Fitting a minibinder to an Fe-S oxidoreductase

The surface this binder covers is mostly loops, edged by a short stretch of helix with two neighboring phenylalanines. It offers greasy side chains to lean on and exposed backbone for hydrogen bonds. It belongs to an Fe-S oxidoreductase from an unclassified Planctomycetota bacterium, possibly just one domain of that protein.

Target sequence: MAGRRSQEDYRREPPWYEDGLRFTCTQCCQCCTGPPGYVWLSSGELGRIARFFGLSPAAFARQYCREVGRRVSLKEQTNGDCVLLTPAGCGVYPVRPAQCRTFPFWRDNIRSRQSWEAAAERCPGIGRGRLYAWQEIERIAAERWYT

The binder is a helical protein of 75 residues.

Starting design: GMTEQEKINEYYEKRIRRLLVGRAQLLARRPGITPEEIVRRLREYKETYPEDFGDSPENAERAERIIAEIREELQ

Backbone model:
């Protein structure tokens, strides 16, 4: 153990965001709109959202979720927007799924400066608000949100 | 232009309104839910997640005013 070079040593290059990235959620909800996709729910998240909404997990799953293979996703409205989106915003904001809570610090968005700038085109909170240190960004990006 | 205090006030007004109206709109989709139950859940939300609301006396008053507006709109 001691003295052995680990996979971490050989993977360690400074991230392009080593000086940190600024972000604050303005609740614009643009991340809840757009092309159809999946918002994955763990069973724990489904239960918490159901409770927050005032439904049993089974009733919430039946009305607001769809099965995709062995996984569960929130449904979409006819226009492709998240089923829990309202004209005023996300109706379950404080208990939103980890996928939604960890945006914009997804691996795909932070892979390069170009990816980050592309995310900023849809999210006015990118580049504003508090500074997230790169170590915090790495922890958020490592969070899994489909199990 | 706007002063810094006015910018802060506008930020919290918009944020708190979105949180409360968004939850009320989602709750209103439930069959048979009453305005009284919606208001009760809005107050519970405010009390349970004070950091989302800025956790200050000014923002608590702002939230109660917005809840009262929502109650009137539900009638």
């Amino acid at each position: 153990m001691a003295g052995r070079r680990s996979q971490e040593d050989y993977r360690r290059e400074p991230p392009w965001y080593e000086d940190g990235l600024r972000f604050t959620c303005t609740q614009c909800c643009q991340c809840c709109t757009g092309p159809p996709g999946y918002v994955w729910l763990s069973s724990g998240e489904l239960g918490r959202i159901a409770r927050f909404f005032g439904l049993s997990p089974a009733a919430f799953a039946r009305q607001y979720c769809r099965e995709v293979g062995r996984r569960v996703s929130l449904k979409e409205q006819t226009n492709g927007d998240c089923v829990l989106l309202t004209p005023a915003g996300c109706g379950v904001y404080p208990v939103r799924p980890a996928q939604c809570r960890t945006f914009p610090f997804w691996r795909d968005n932070i892979r390069s400066r170009q990816s980050w700038e592309a995310a900023a085109e849809r999210c006015p909170g990118i580049g504003r608000g508090r500074l997230y240190a790169w170590q915090e960004i790495e922890r958020i990006a490592a969070e899994r949100w489909y199990t | 232009g706007m002063t810094e205090q006015e910018k802060i006030n506008e930020y919290y007004e918009k944020r708190i309104r979105r949180l409360l109206v968004g939850r009320a709109q989602l709750l209103a989709r439930r069959p048979g839910i009453t305005p009284e139950e919606i208001v009760r859940r809005l107050r519970e939300y405010k009390e349970t997640y004070p950091e989302d609301f800025g956790d200050s006396p000014e923002n608590a008053e702002r939230a109660e005013r917005i809840i009262a507006e929502i109650r009137e709109e539900l009638q």

The binder's first helix runs along target residues Q27, F52, F53 and the loop from V83 to Y93, while its second helix and the following loop reach target P94. Each round alters the working design, the best one so far. Every structure and outcome here comes from computer prediction, and none from an assay.

Round 1 tries L26A, which is predicted to make a far weaker binder than the working design. Binder L26, in the first helix, nestles among target F53, L84, T86 and G91. Alanine probably leaves that hollow unfilled, and the variant cannot be placed confidently on the target.

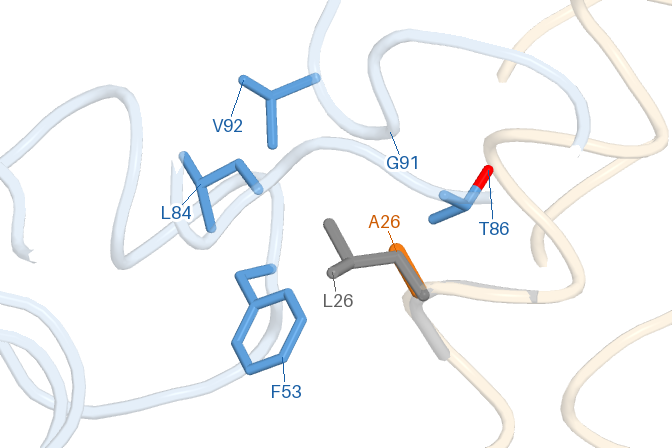
L26A overlaid on the earlier pose near target F53, L84 and T86, with the old side chain gray, the new one orange and target residues blue. Dashes in these pictures mark polar contacts in a single prediction; the text counts only contacts that most of the models share.

In round 2, the L19K variant is a much worse binder in the prediction. Binder L19, two turns earlier, rests against target Y93. No reliable pose emerges with lysine, whose charge may be unwelcome beside that ring.

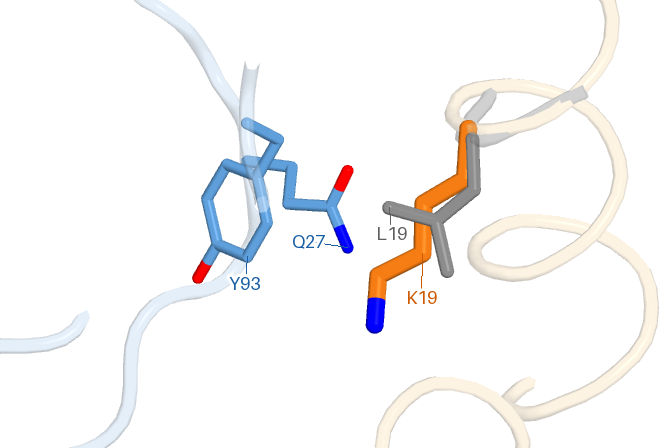
L19K overlaid on the earlier pose, with target Q27 and Y93.

Round 3's R18H is expected to lower affinity. Binder R18 lies against target Q27, and the shorter, stiffer histidine may fit there less well. With the variant's pose uncertain, that remains a guess.

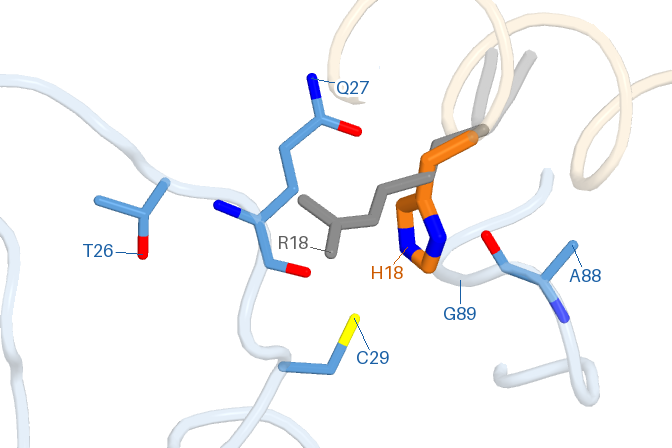
R18H beside target T26, Q27 and A88.

Round 4 tests R41W, and all told the variant is modelled to bind far more weakly. Binder R41, in the second helix, only grazes target R51 through G54, so its contacts do not explain the loss. The variant has no dependable pose to inspect either.

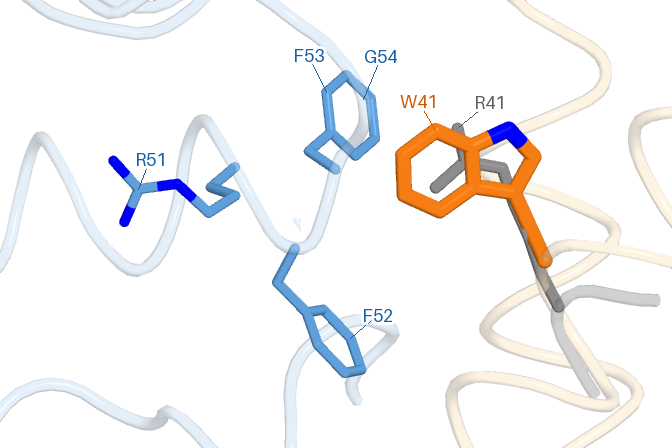
R41W near target R51, F52, F53 and G54.

After L26I in round 5, the binder likely binds much more loosely. Isoleucine is as large and greasy as leucine but branches closer to the backbone, and the docking becomes uncertain. The hollow by target F53 and L84 seems to select for shape.

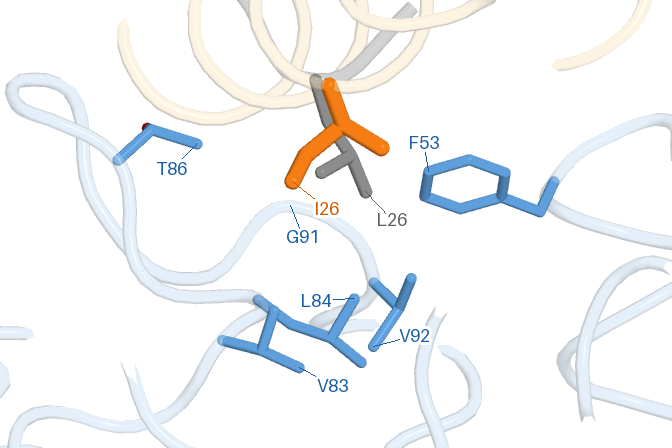
L26I among target F53, L84, T86 and G91.

Round 6 brings V21D+Q25V, which is harmful to predicted binding. Binder V21 touches target A88, while binder Q25 lies along T86 to A88 and hydrogen bonds to T86 and the A88 backbone. Valine's side chain cannot make those bonds, and aspartate puts charge beside a methyl group. Either could matter, and no firm pose settles it.

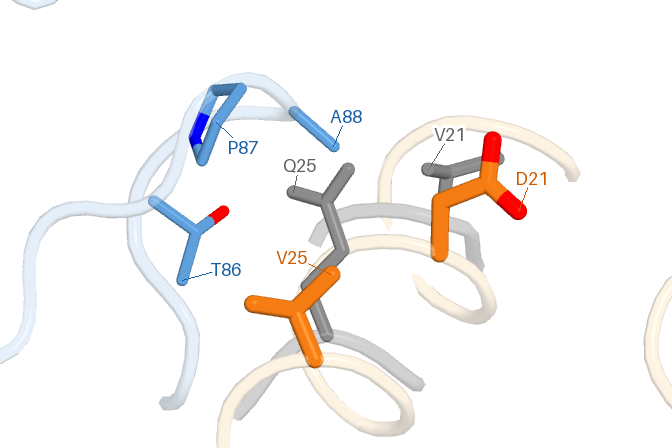
V21D+Q25V alongside target T86, P87 and A88.

Round 7's G22A gives a far stronger predicted binder than the working design. Glycine at this first-helix position scarcely reaches the target loop, whereas alanine sits against target A88 and G89. The methyl plausibly fills a small gap, and alanine also favors a helix. G22A joins the working design.

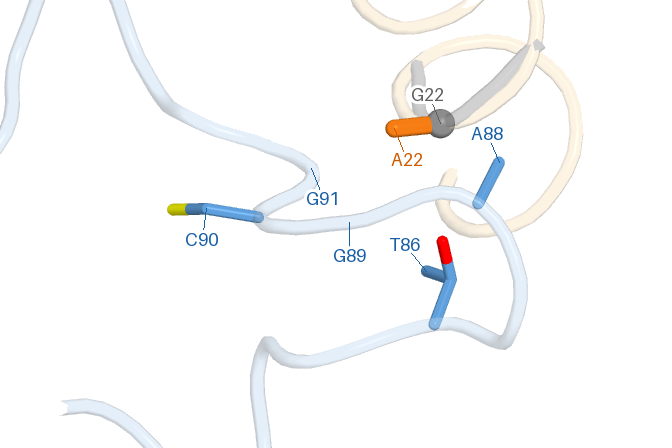
G22A facing the target loop from T86 to G91.

In round 8, L19I+V21I comes out as a much worse binder in the model. The original side chains meet target Y93 and A88, respectively, and the variant lacks a trustworthy pose. Both changes stay hydrophobic, so shape may be at issue, though neither can be singled out.

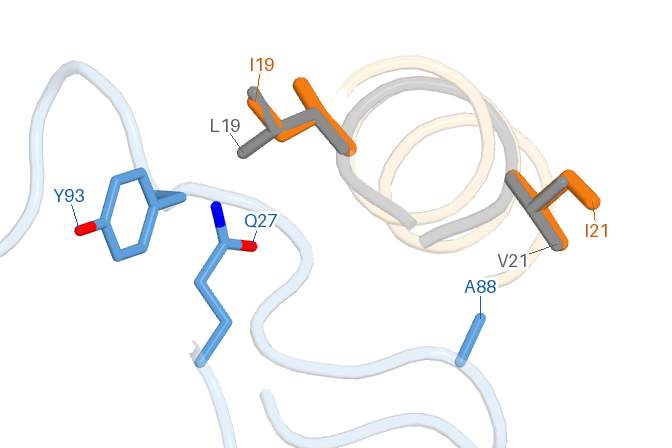
L19I+V21I with target Q27, A88 and Y93.

R23Y+A60E, in round 9, is expected to raise affinity greatly. Like the arginine before it, binder Y23 leans on target F52 and hydrogen bonds to its backbone. Binder position 60, in the third helix, has no steady target contact either way, and binder R30 lets go of target G54. A ring may suit F52 better, but the contacts do not explain the gain or divide the credit. Both changes carry forward.

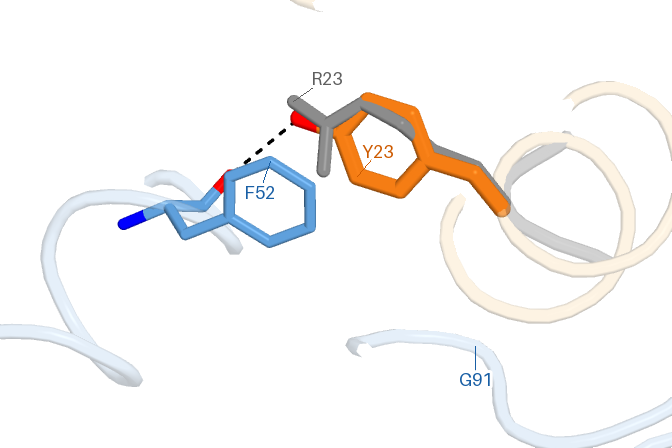
R23Y next to target F52 and G91.

Round 10 pairs R15M+L26K, and overall the variant is computed to bind far more weakly. Binder R15 only brushes target Q27 and Y93, while L26 occupies the greasy hollow by target F53. Burying a lysine there is the likelier culprit, but the changes come together and the pose is unresolved.

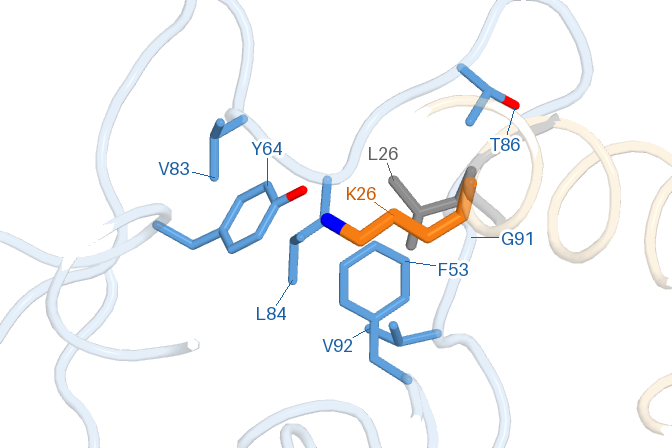
L26K overlaid on the earlier pose, among target F53, Y64, L84 and T86.

With Y23R+Y45L in round 11, binding is likely much looser. The restored arginine keeps the hydrogen bond and contact with target F52. Binder position 45, in the second helix, spans target F52 and P94 as tyrosine but reaches only F52 as leucine. Binder L27 also loses target F53, while binder L19 and Y49 gain target P94 and V95, respectively. Removing two rings around F52 may be the cost.

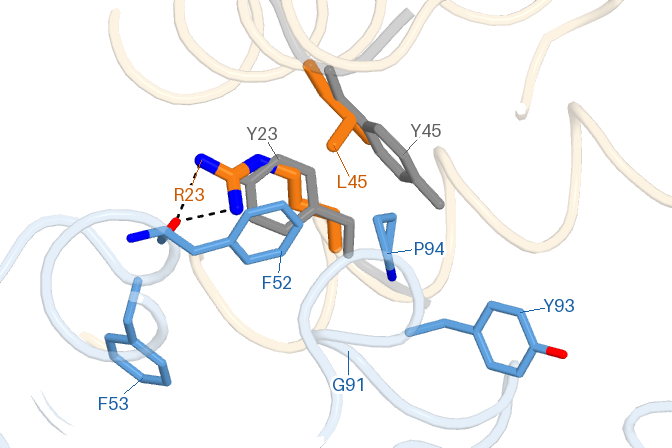
Y23R+Y45L near target F52, F53, Y93 and P94.

Round 12's R30L+D52Y benefits predicted binding. In the loop after the first helix, binder L30 gives up arginine's hydrogen bond to the target F53 backbone and lies against F53 and L55. In the next loop, binder Y52 settles on target Y93 and P94, which aspartate hardly touched.

Binder Y49 also gains target V95, though binder L26 loses target L84 and T86, and binder L27 loses F53. Both changes replace a charge with a side chain suited to a greasy patch, so either may help. The working design takes both.

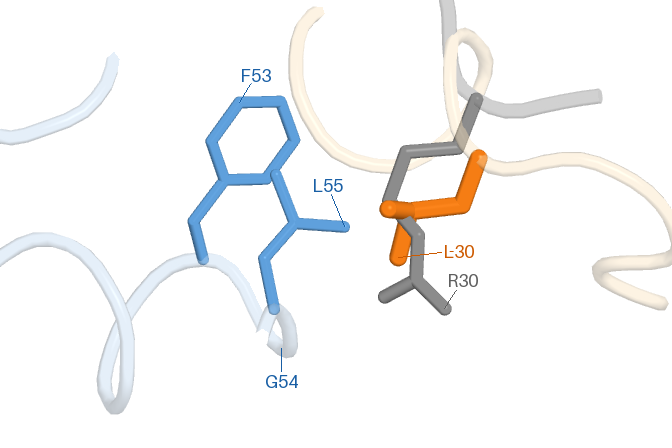
R30L beside target F53, G54 and L55.

Round 13's L19V+L30I yields a far weaker predicted binder than the working design. Binder L19 by now touches target Q27 and Y93, and valine keeps only Y93. Isoleucine at binder position 30 holds target F53 but loses L55. Leucine's reach may matter at either site or both.

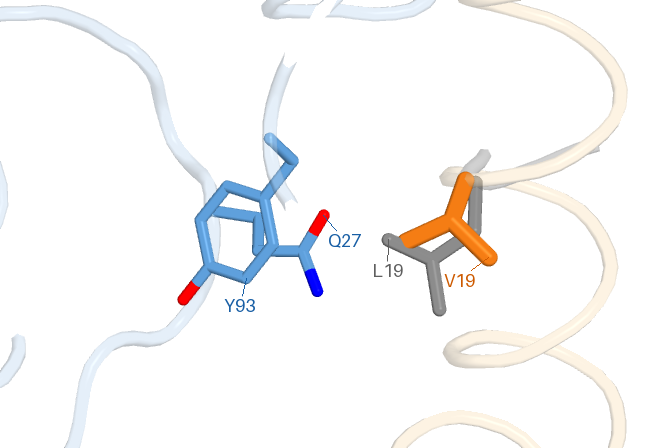
L19V with target Q27 and Y93.

In round 14, the Y23Q+R29W variant is modelled as a much worse binder. Binder Q23 still touches target F52 but drops the backbone hydrogen bond. Binder R29, late in the first helix, lies on target F53 and bonds to the backbone of V83 and L85, whereas tryptophan merely rests on T86. Binder L26 regains target L84 and T86, which apparently cannot offset the lost bonds.

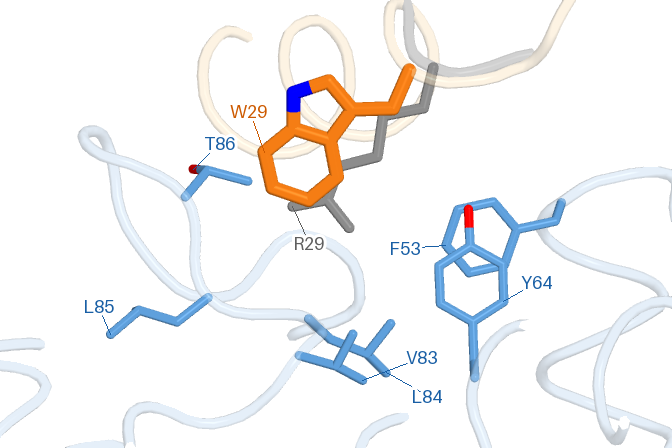
R29W near target F53, V83, L85 and T86.

R18F+Y45F, in round 15, is expected to leave affinity about intact. Binder R18 now hydrogen bonds to the backbone of target T26 and Q27. Phenylalanine trades those bonds for contact with G89 and Y93 while keeping Q27. Binder F45 still spans target F52 and P94, suggesting the hydroxyl is dispensable. The working design stays as it is.

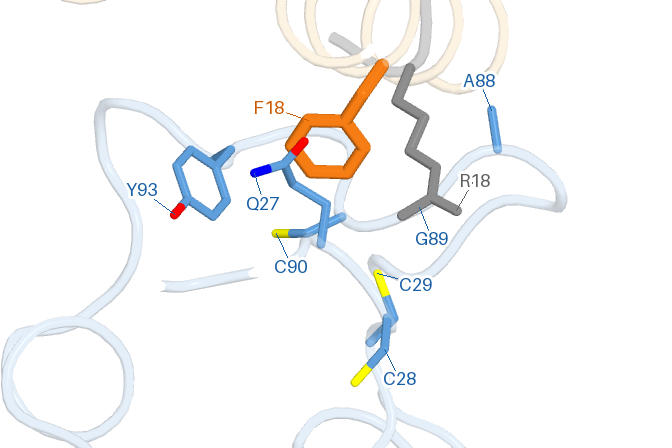
R18F with target Q27, G89 and Y93.

Round 16 tries R18M, and on balance the variant is predicted to bind much the same. Methionine stays against target Q27 without arginine's backbone bonds, so those look optional, and the earlier histidine result probably has another cause. The working design keeps R18.

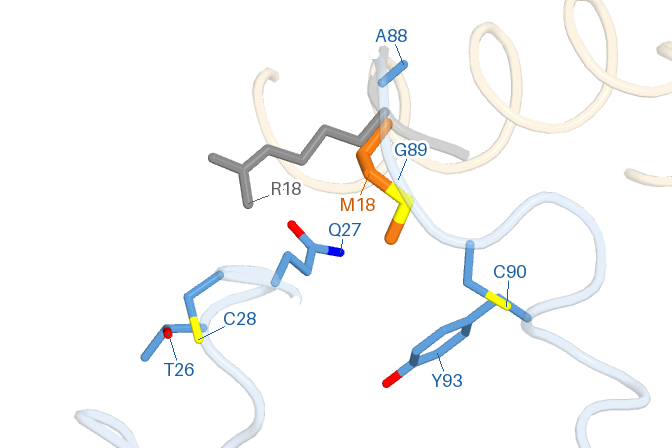
R18M beside target T26, Q27 and Y93.

After Y23Q+L26F in round 17, the binder likely binds far more loosely. Binder Q23 again lacks the hydrogen bond to target F52. Binder F26 keeps target F53 and trades G91 for Y64 and L84. Binder Q25 gains packing against target A88, but binder L30 loses target F53 and L55. The larger ring may displace that neighbor, though Y23Q could also be responsible.

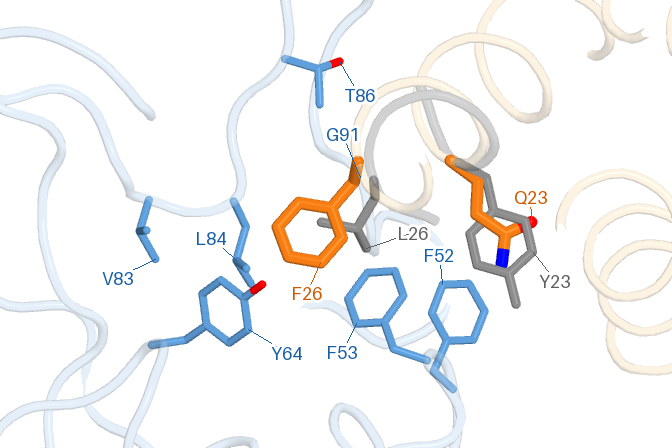
Y23Q+L26F among target F52, F53, Y64 and L84.

Round 18's R15E+A22R is very harmful to predicted binding. Binder R15 only skims target Q27, while A22 sits close against target A88 and G89. Arginine probably cannot fit where a methyl does, but there is no convincing pose, and the charge reversal at binder position 15 may contribute.

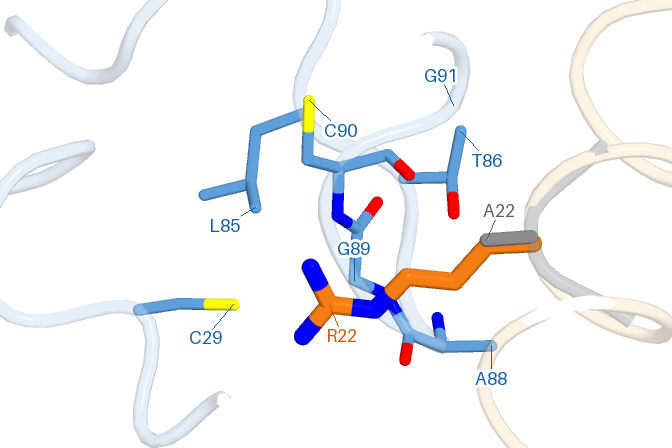
A22R overlaid on the earlier pose, by target T86, A88, G89 and G91.

Round 19's Y23V makes a weaker predicted binder than the working design. Valine touches target F52 but cannot supply tyrosine's backbone hydrogen bond. Binder Y45 takes up a bond to that backbone and loses target P94, while binder Y52 gains a bond to target R96. The rearrangement seems not to replace what tyrosine provides.

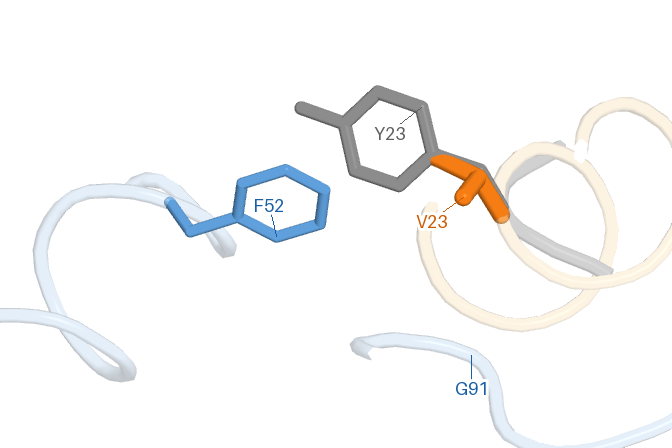
Y23V next to target F52 and G91.

The best design overall is the one from round 12. It carries G22A+R23Y+R30L+D52Y+A60E, has a confidently modelled interface, and is predicted to bind far better than the start.

Final design: GMTEQEKINEYYEKRIRRLLVAYAQLLARLPGITPEEIVRRLREYKETYPEYFGDSPENEERAERIIAEIREELQ

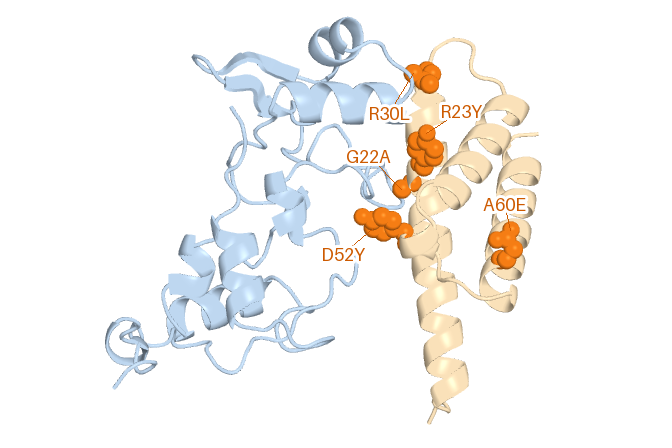
The whole final complex, with the target pale blue, the binder pale orange and side chains that differ from the start as orange spheres.

The predictions favor a closely fitted first helix. Binder position 26 wants leucine against target F53 and G91, position 22 wants alanine against A88 and G89, and position 19 does best as leucine on Y93. Tyrosine at binder 23 offers target F52 both a ring and a hydrogen bond. Binder Q25 and R29 bond to the target loop from V83 to A88 and look worth keeping, as does V21, although each was changed only in a pair.

Farther out, the predictions favor leucine at binder 30 by target F53 and L55, together with tyrosine at binder 52 on Y93 and P94, and aromatic rings at binder 45 and 49 across target F52 and P94. Binder R41, which bonds to the target F52 backbone in the final model, is best left alone. Binder position 18 is more forgiving, accepting methionine or, alongside Y45F, phenylalanine, though not histidine.

The designs predicted to fare poorly suggest avoiding charge in the greasy contacts, bulk at binder 22 or 41, and short side chains at binder 23. They also warn against swapping an interface leucine for isoleucine or valine on the assumption that one hydrophobic residue is as good as another.